The starting design is a nanobody that lies across strands of a DUF2218 domain-containing protein from Burkholderia, with its CDR3 reaching the end of a helix. Structures and outcomes alike are computed by a predictive model, with nothing measured in the laboratory.

Target: MTARTMPNAQPAPFVSTAELTLPQADRVLFKLCKHYAIKVPVVFDEHRATVDFPYGVCRMLRTDDQLSLRCEADAADKLAQIQYVMDEHLALMSRNRQLVVEWQRA

Starting design: QLQLVESGGGLVQPGGSLRLSCEASGSTLSDYLTAWYRQAPGKQRELVAPIISTGRTDYADSVKGRFTISRDNAKNTVYLQMNSLRPEDTAIYYCAAVGYDILSPKQHWGKGTPVTVSS

Predicted complex (target, then binder):
């Protein structure tokens, strides 16, 4: 076990994904990461982010104005909590109160 | 206070392997979101591979299948195994850890360890 990467042998968590096209997605990603980093651990660069919520994890990947999201939690209600938080903040940071995120359960 | 020390960098030929180590002191590293970043001269710092407190990992597309992040909790150390190295992997590699502070998470960085891949 020491120094060896464990394969992902833990039970698969509850997972949802979304794909978005957003104007100025680079600015949206940056705003999300800076905002979340006030309260939770975040690592990110201009293209990629991992947000470690108390109730699960959200990974983001930006390619130009596309933003790919993958959220994981160990319970369905925790996954729904991440989705709710992401819905609210994506709408806020993109300045689009009509934004609808289409989550797909994996 | 959490302190991070990287080691294991060096000069290696293309196709070679290196293992980087990030040894932590002052706190238990498994309580942190830990990641390897890299920065080539004149380029933006790039997130290479994070490992979250529960042990799940991710990778930049450019390194998937070649690099593996792992954690040894008994040694309070995070590793980056780098295989099939390419000249574009040349960079200074930094270990970073982010943990909770009640008011704000604090980010901790190592000094960096240089990696050069050239024939």
């Amino acid at each position: 076990m020491t120094a060896r990467t464990m394969p992902n042998a833990q039970p698969a968590p509850f997972v949802s994904t979304a794909e978005l096209t957003l104007p100025q997605a680079d600015r949206v990603l940056f705003k999300l990461c800076k905002h979340y980093a006030i309260k939770v651990p975040v690592v990110f660069d201009e293209h990629r982010a991992t947000v470690d919520f108390p109730y699960g994890v959200c990974r983001m990947l930006r390619t130009d104005d596309q933003l790919s999201l993958r959220c994981e939690a160990d319970a369905a209600d925790k996954l729904a909590q991440i989705q709710y938080v992401m819905d609210e903040h994506l709408a806020l940071m993109s300045r689009n109160r009509q934004l609808v995120v289409e989550w797909q359960r994996a | 206070q959490l302190q991070l020390v990287e080691s294991g960098g060096g000069l290696v030929q293309p196709g070679g392997s290196l293992r980087l180590s990030c040894e932590a002191s002052g706190s238990t590293l498994s309580d942190y979101l830990t990641a390897w970043y890299r920065q080539a001269p004149g380029k933006q710092r790039e997130l290479v591979a994070p490992i979250i407190s529960t042990g799940r990992t991710d990778y930049a597309d450019s390194v998937k299948g070649r690099f593996t992040i792992s954690r040894d909790n008994a040694k309070n150390t995070v590793y980056l195994q780098m295989n099939s190295l390419r000249p574009e992997d040349t960079a200074i590699y930094y270990c970073a850890a982010v943990g909770y502070d009640i008011l704000s998470p604090k980010q901790h960085w190592g000094k960096g360890t240089p990696v050069t891949v050239s024939s």

Numbering is sequential along each chain, and residues are the binder's unless assigned to the target. Leu33, Ala35, Tyr37, Leu47, Val98 and Tyr100 cover the target stretch from Pro41 to Asp45. Asp58 and Asp61 form salt bridges with target Arg48, and Pro105 rests on target Ala37 to Val40. Each mutant is built on and compared with the template, the best design so far.

The first mutant has glutamate in place of Leu33 and alanine in place of Tyr100. Leu33 covers target Pro41, Val42 and Val43, while Tyr100 meets target Pro41 and hydrogen-bonds to the backbone of target Asp52. This binder is predicted to grip the target far worse. No reliable pose emerges, plausibly because a hydrophobic patch gains a charge and loses an aromatic ring.

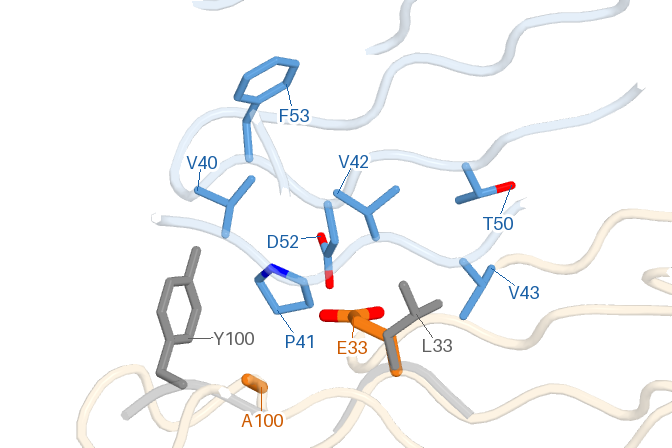
Glu33 and Ala100 on the template pose near target Pro41, Val43 and Asp52, with old side chains gray, new ones orange and target residues blue. The close-ups each come from a single predicted structure, whose polar contacts are dashed; a bond that most other predictions lack is treated as absent in the text.

Next, glutamine stands in place of Tyr59, whose backbone hydrogen-bonds to target Arg48, and arginine in place of Leu103, which grazes target Ile38. Predicted affinity is greatly improved, and this mutant becomes the template. Gln59 only brushes target Arg48, and Arg103 has no stable partner. Elsewhere, Arg56 bonds to the backbone of target Gln10, and Lys64 is no longer near target Arg48. Reduced charge repulsion may help, but neither substitution can be credited alone.

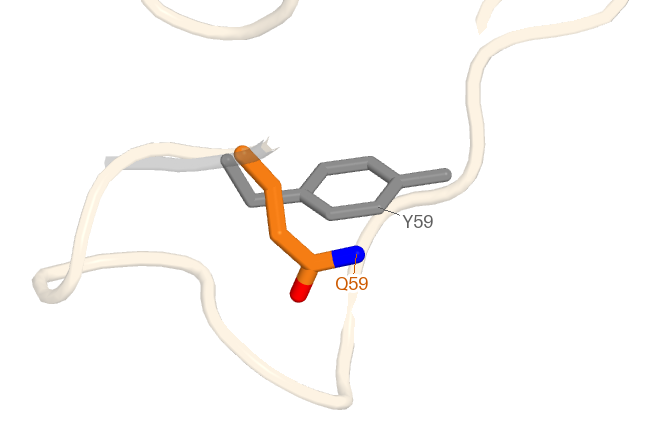
Glutamine in place of Tyr59, with no target residue near enough to be drawn.

With arginine in place of Gly99, which lightly touches target Pro41, the modelled complex seems more tightly bound, and the substitution is kept. Arg99 touches that proline just as lightly. Ser104 gains a hydrogen bond to the backbone of target Ile38, while Pro105 leaves that residue and Arg56 leaves target Ala12. The benefit may be indirect, since replacing glycine restricts a loop's flexibility.

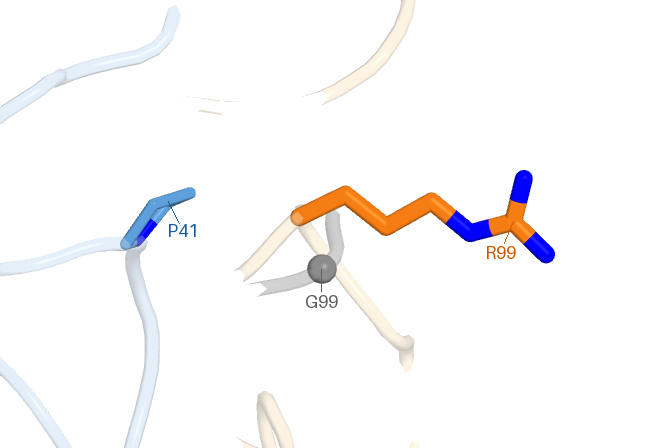
Arginine in place of Gly99, beside target Pro41.

Another mutant carries aspartate in place of Gly55, which has no lasting target contact, and lysine in place of Arg103, now grazing target Ile38. Should both be made, recognition is expected to deteriorate sharply. The binder adopts a different pose, with Asp55 unengaged and Lys103 skimming target Arg70 and Glu72. CDR2 may need a backbone shape that glycine permits, though the two effects are not separated.

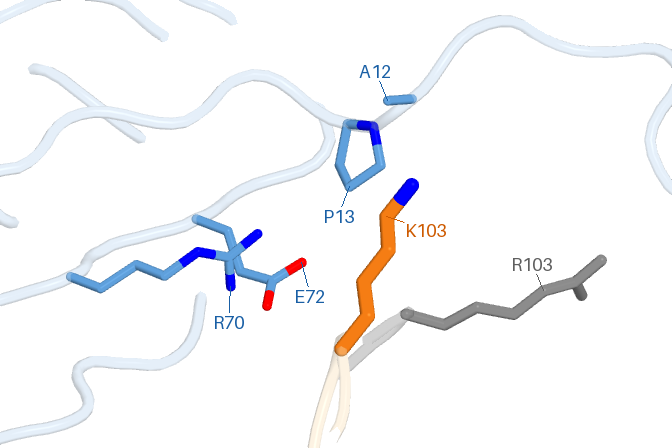
Lysine in place of Arg103 near target Arg70 and Glu72, with the template laid onto the new pose.

Asp58 pairs with target Arg48 and lies against target Arg59. With glycine in its place, the binder is predicted to grip far worse. It finds no dependable pose, which suggests that a carboxylate between these two arginines is an anchor.

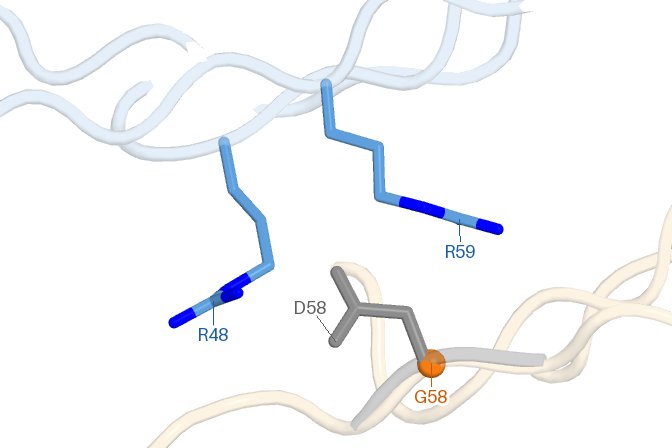
Glycine in place of Asp58 on the template pose, with target Arg48 and Arg59.

Glutamine in place of Thr54 is combined with asparagine in place of Thr57. The former threonine has no steady partner, and the latter just reaches target Arg59. Computed affinity is severely compromised. The pose is uncertain, and such sparse contacts do not explain the loss.

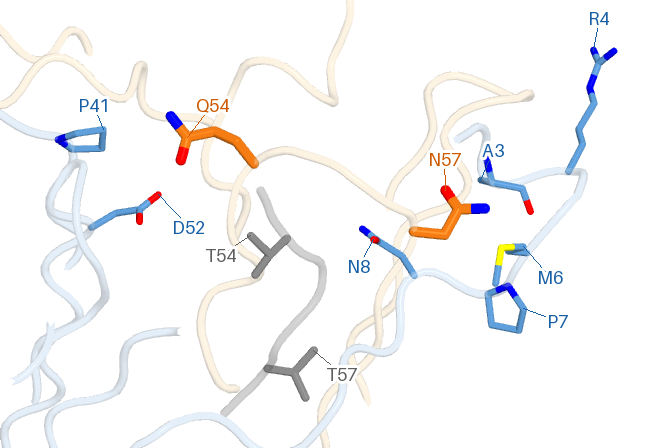
Gln54 and Asn57 on the template pose, with target residues including Met6, Asn8 and Asp52.

With alanine in place of Ser53, which brushes target Asp52, the modelled complex seems much more loosely bound. Ala53 keeps that marginal contact and Ile52 settles against the same aspartate, but Ser104 loses its bond to target Ile38. The serine hydroxyl may help shape CDR2, although the contacts give no clear cause.

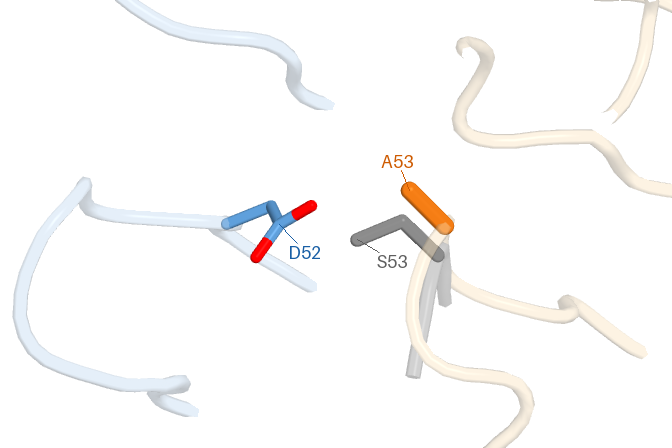
Alanine in place of Ser53, beside target Asp52.

Ile52 rests on target Val57, and Val98 on target Pro41. With asparagine in place of Ile52 and tryptophan in place of Val98, recognition is predicted to deteriorate greatly. No credible pose results. A polar amide may suit the target valine poorly, and the indole may crowd the proline.

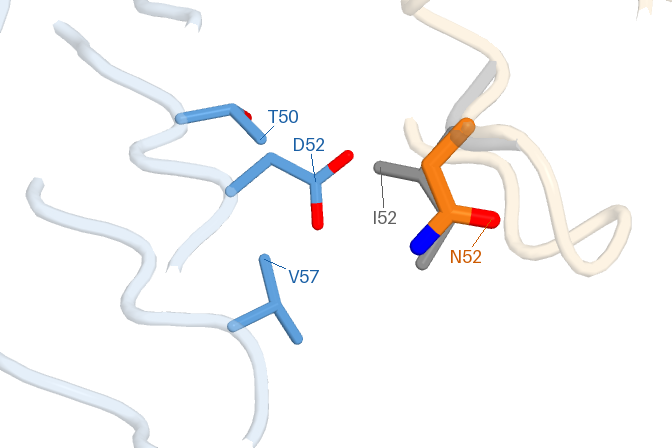
Asparagine in place of Ile52 on the template pose, with target Thr50, Asp52 and Val57.

The next mutant has serine in place of Gly55, which lacks a stable contact, and alanine in place of Arg99, which grazes target Pro41. Its predicted grip is far worse. It cannot be placed reliably, and since neither old residue touches much, altered loop conformation is a possible cause.

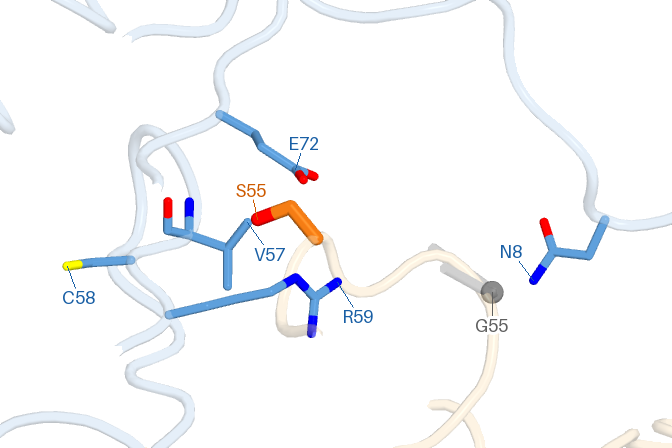
Serine in place of Gly55 on the template pose, with target Val57, Arg59 and Glu72.

Isoleucine in place of Val98 and aspartate in place of Ser104 alter the residues that respectively meet target Pro41 and bond to the backbone of target Ile38. Expected affinity is heavily compromised. Ile98 still meets the proline, but Asp104 is disengaged, Pro105 leaves target Lys39 and Val40, and Asp58 loses its salt bridge to target Arg48. A carboxylate may sit poorly by the exposed carbonyls at the helix end.

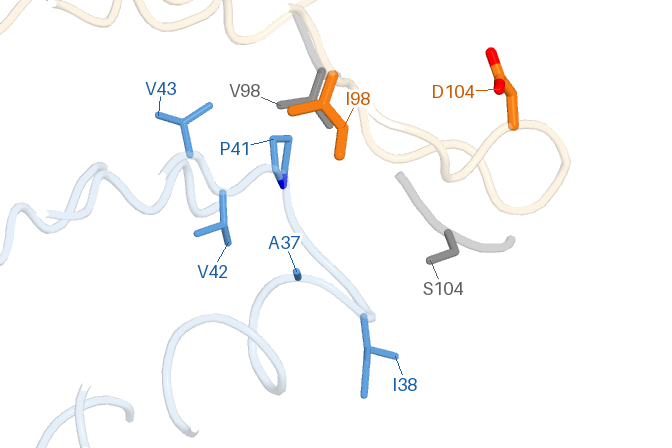
Ile98 and Asp104, with target Ile38 and Pro41.

Valine in place of Ser104, the partner of target Ile38, is paired with tryptophan in place of Pro105, which lies on target Lys39 and Val40. The computed complex seems far more loosely bound. The pose shifts, leaving Val104 without a steady contact and Trp105 against target Ala37. The indole may be too large for the proline's site.

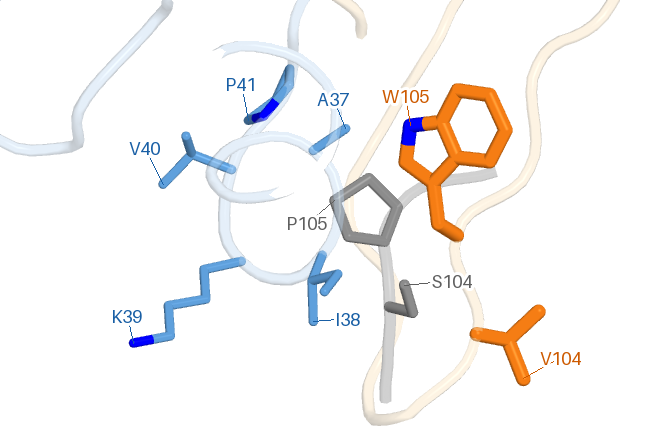
Val104 and Trp105, beside target Ala37 to Pro41.

Ser53 skims target Asp52, and Gln107 skims target Val42 and Val43. Should tyrosine stand in place of Ser53 and leucine in place of Gln107, recognition is expected to deteriorate steeply. The binder docks differently, with Tyr53 on target Glu46 and Leu107 on target Pro41, Val43 and Asp52. These contacts apparently do not make up for the original arrangement.

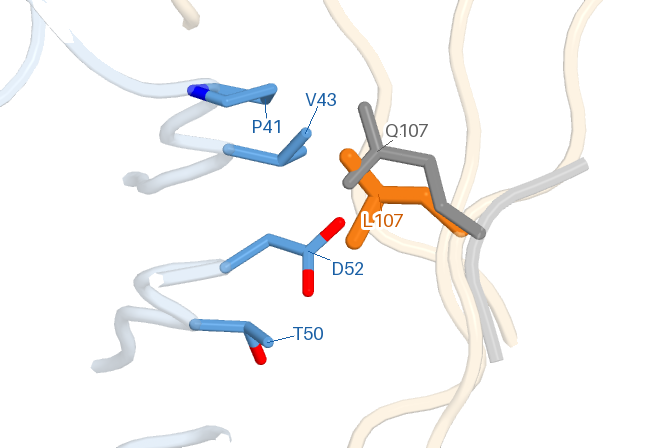
Leucine in place of Gln107 near target Pro41, Val43 and Asp52, with the template laid onto the new pose.

Serine in place of the unengaged Gly55 now accompanies tyrosine in place of Arg56, which lightly touches target Arg59 and Glu72. This binder is predicted to grip much worse. Neither new residue holds a contact in the shifted pose, and the links from Asp58, Ser104 and Pro105 to target Arg48, Ile38 and Val40, respectively, are lost. All three mutants lacking Gly55 fare poorly, which implicates the glycine without isolating it.

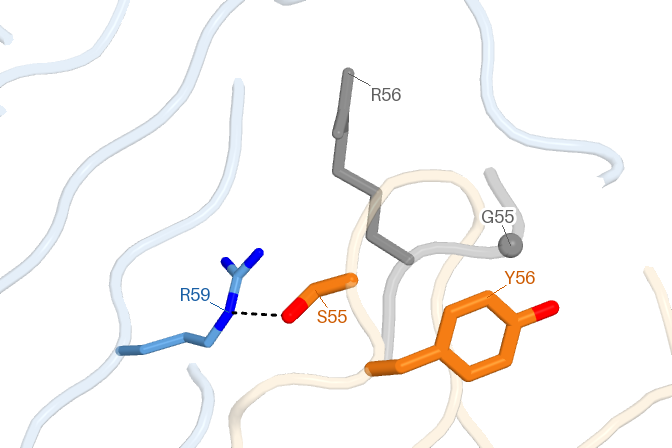
Ser55 and Tyr56 near target Arg59, with the template laid onto the new pose.

Tyrosine in place of Arg56, at the fringe of target Arg59 and Glu72, is also paired with valine in place of Pro105, which rests on target Lys39 and Val40. Predicted affinity is improved, and this mutant becomes the template. Tyr56 lies against target Val57 and Glu72, and Val105 keeps the proline's contacts. Pro50 gains target Val43 and Thr50, and Ile52 gains target Asp52, while Leu47 leaves target Arg48 and Ser104 loses its hydrogen bond. Broader CDR2 packing probably outweighs these losses, though either substitution could be responsible.

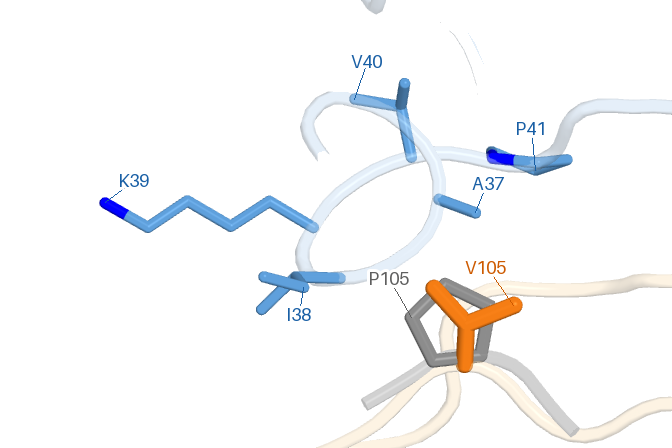
Valine in place of Pro105, with target Lys39 and Val40.

Asp58 now lies against target Arg48 and Arg59, forming a salt bridge with the former. With glutamate in its place, the modelled complex seems much more loosely bound. Glu58 retains only target Arg59, Leu47 regains target Arg48, and Tyr100 leaves target Lys39. Charge alone appears insufficient, as one extra methylene probably misplaces the carboxylate.

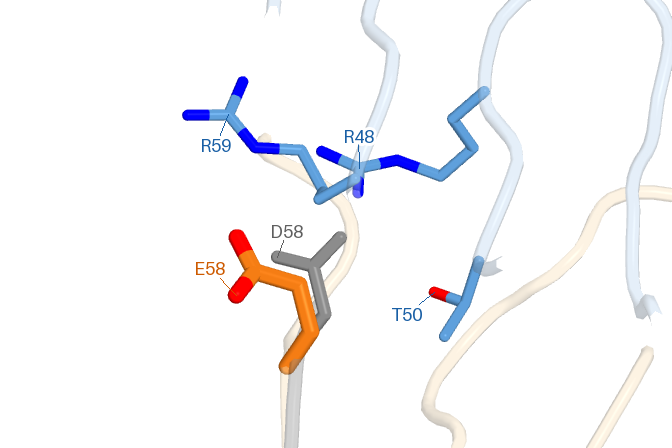
Glutamate in place of Asp58, with target Arg48, Thr50 and Arg59.

With tryptophan in place of Pro50, which sits on target Val43 and Thr50, recognition is predicted to deteriorate sharply. Trp50 keeps both partners, hydrogen-bonds to the threonine and reaches target Arg48, as does Ala60. Asp58 gains a salt bridge to target Arg59 but no longer rests against target Arg48, and Tyr56 leaves target Val57 and Glu72. The large ring seems to make its contacts at its neighbours' expense.

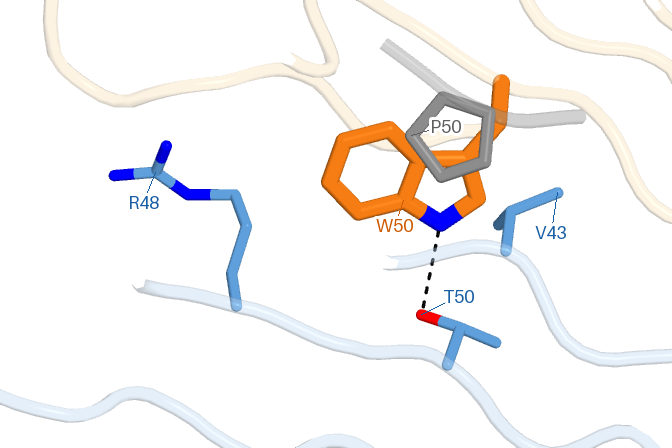
Tryptophan in place of Pro50, with target Val43, Arg48 and Thr50.

A related mutant combines tryptophan in place of Pro50, over target Val43 and Thr50, with arginine in place of Tyr56, over target Val57 and Glu72. Its predicted grip is far worse. No trustworthy pose is found, suggesting that restoring the arginine does not offset the bulk at position 50.

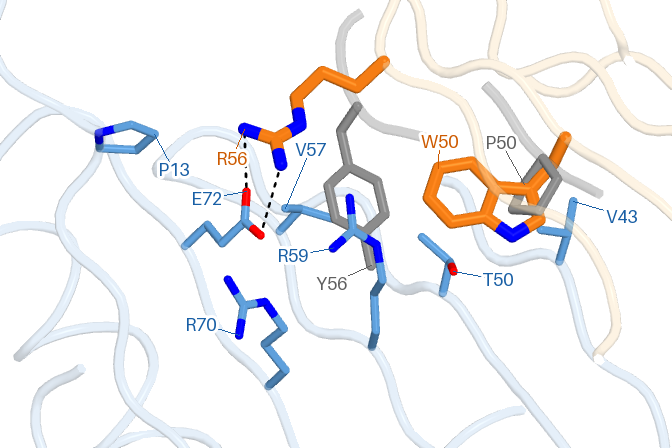
Trp50 and Arg56, with target Val43, Thr50, Val57 and Glu72.

Glutamate in place of Leu33, which covers target Pro41 to Val43, is combined with arginine in place of Ile52, which meets target Asp52 and Val57. Computed affinity is severely compromised. The pose is unresolved. Although arginine could in principle pair with target Asp52, burying charges at two largely nonpolar contacts is likely costly.

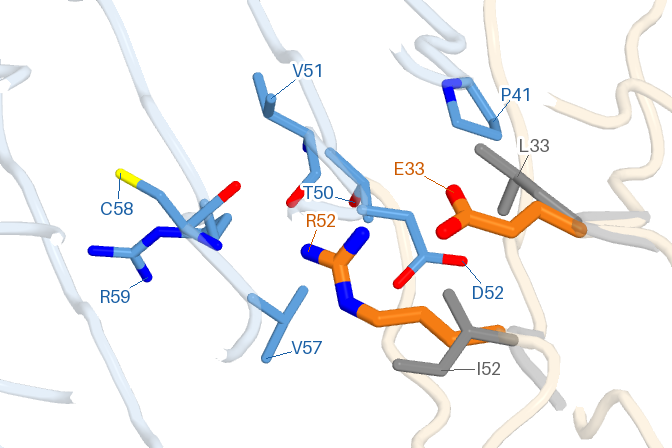
Glu33 and Arg52 on the template pose, with target Pro41, Asp52 and Val57.

The best design overall carries Tyr56, Gln59, Arg99, Arg103 and Val105. It is predicted to bind far better than the start, and its interface is modelled with confidence.

Best design: QLQLVESGGGLVQPGGSLRLSCEASGSTLSDYLTAWYRQAPGKQRELVAPIISTGYTDQADSVKGRFTISRDNAKNTVYLQMNSLRPEDTAIYYCAAVRYDIRSVKQHWGKGTPVTVSS

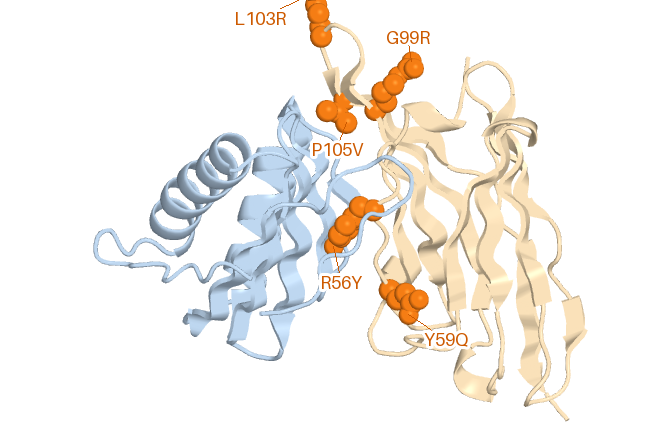
The whole final complex, with the target pale blue, the binder pale orange and side chains that differ from the start as orange spheres.

The predictions favor a nonpolar cover for target Pro41 to Val43, supplied by Leu33, Ala35, Tyr37, Leu47, a compact Pro50 and Val98. Target Arg48 calls for acidic partners, namely Asp61 and above all Asp58, where neither glycine nor glutamate serves. Hydrophobic Ile52 and aromatic Tyr56 suit the surface around target Val57, while Tyr100 and a modest side chain such as Val105 fit near target Lys39. Arg99, and Gln59 with Arg103 as a pair, are favored despite little side-chain contact.

The predictions argue against tryptophan at position 50 and against replacing Ser53. On the weaker evidence of paired substitutions, they also disfavor charged or polar residues at 33 and 52, tryptophan at 98 or 105, and changes to Thr54, Gly55, Thr57 or Ser104, which may shape the loops even where they hardly meet the target.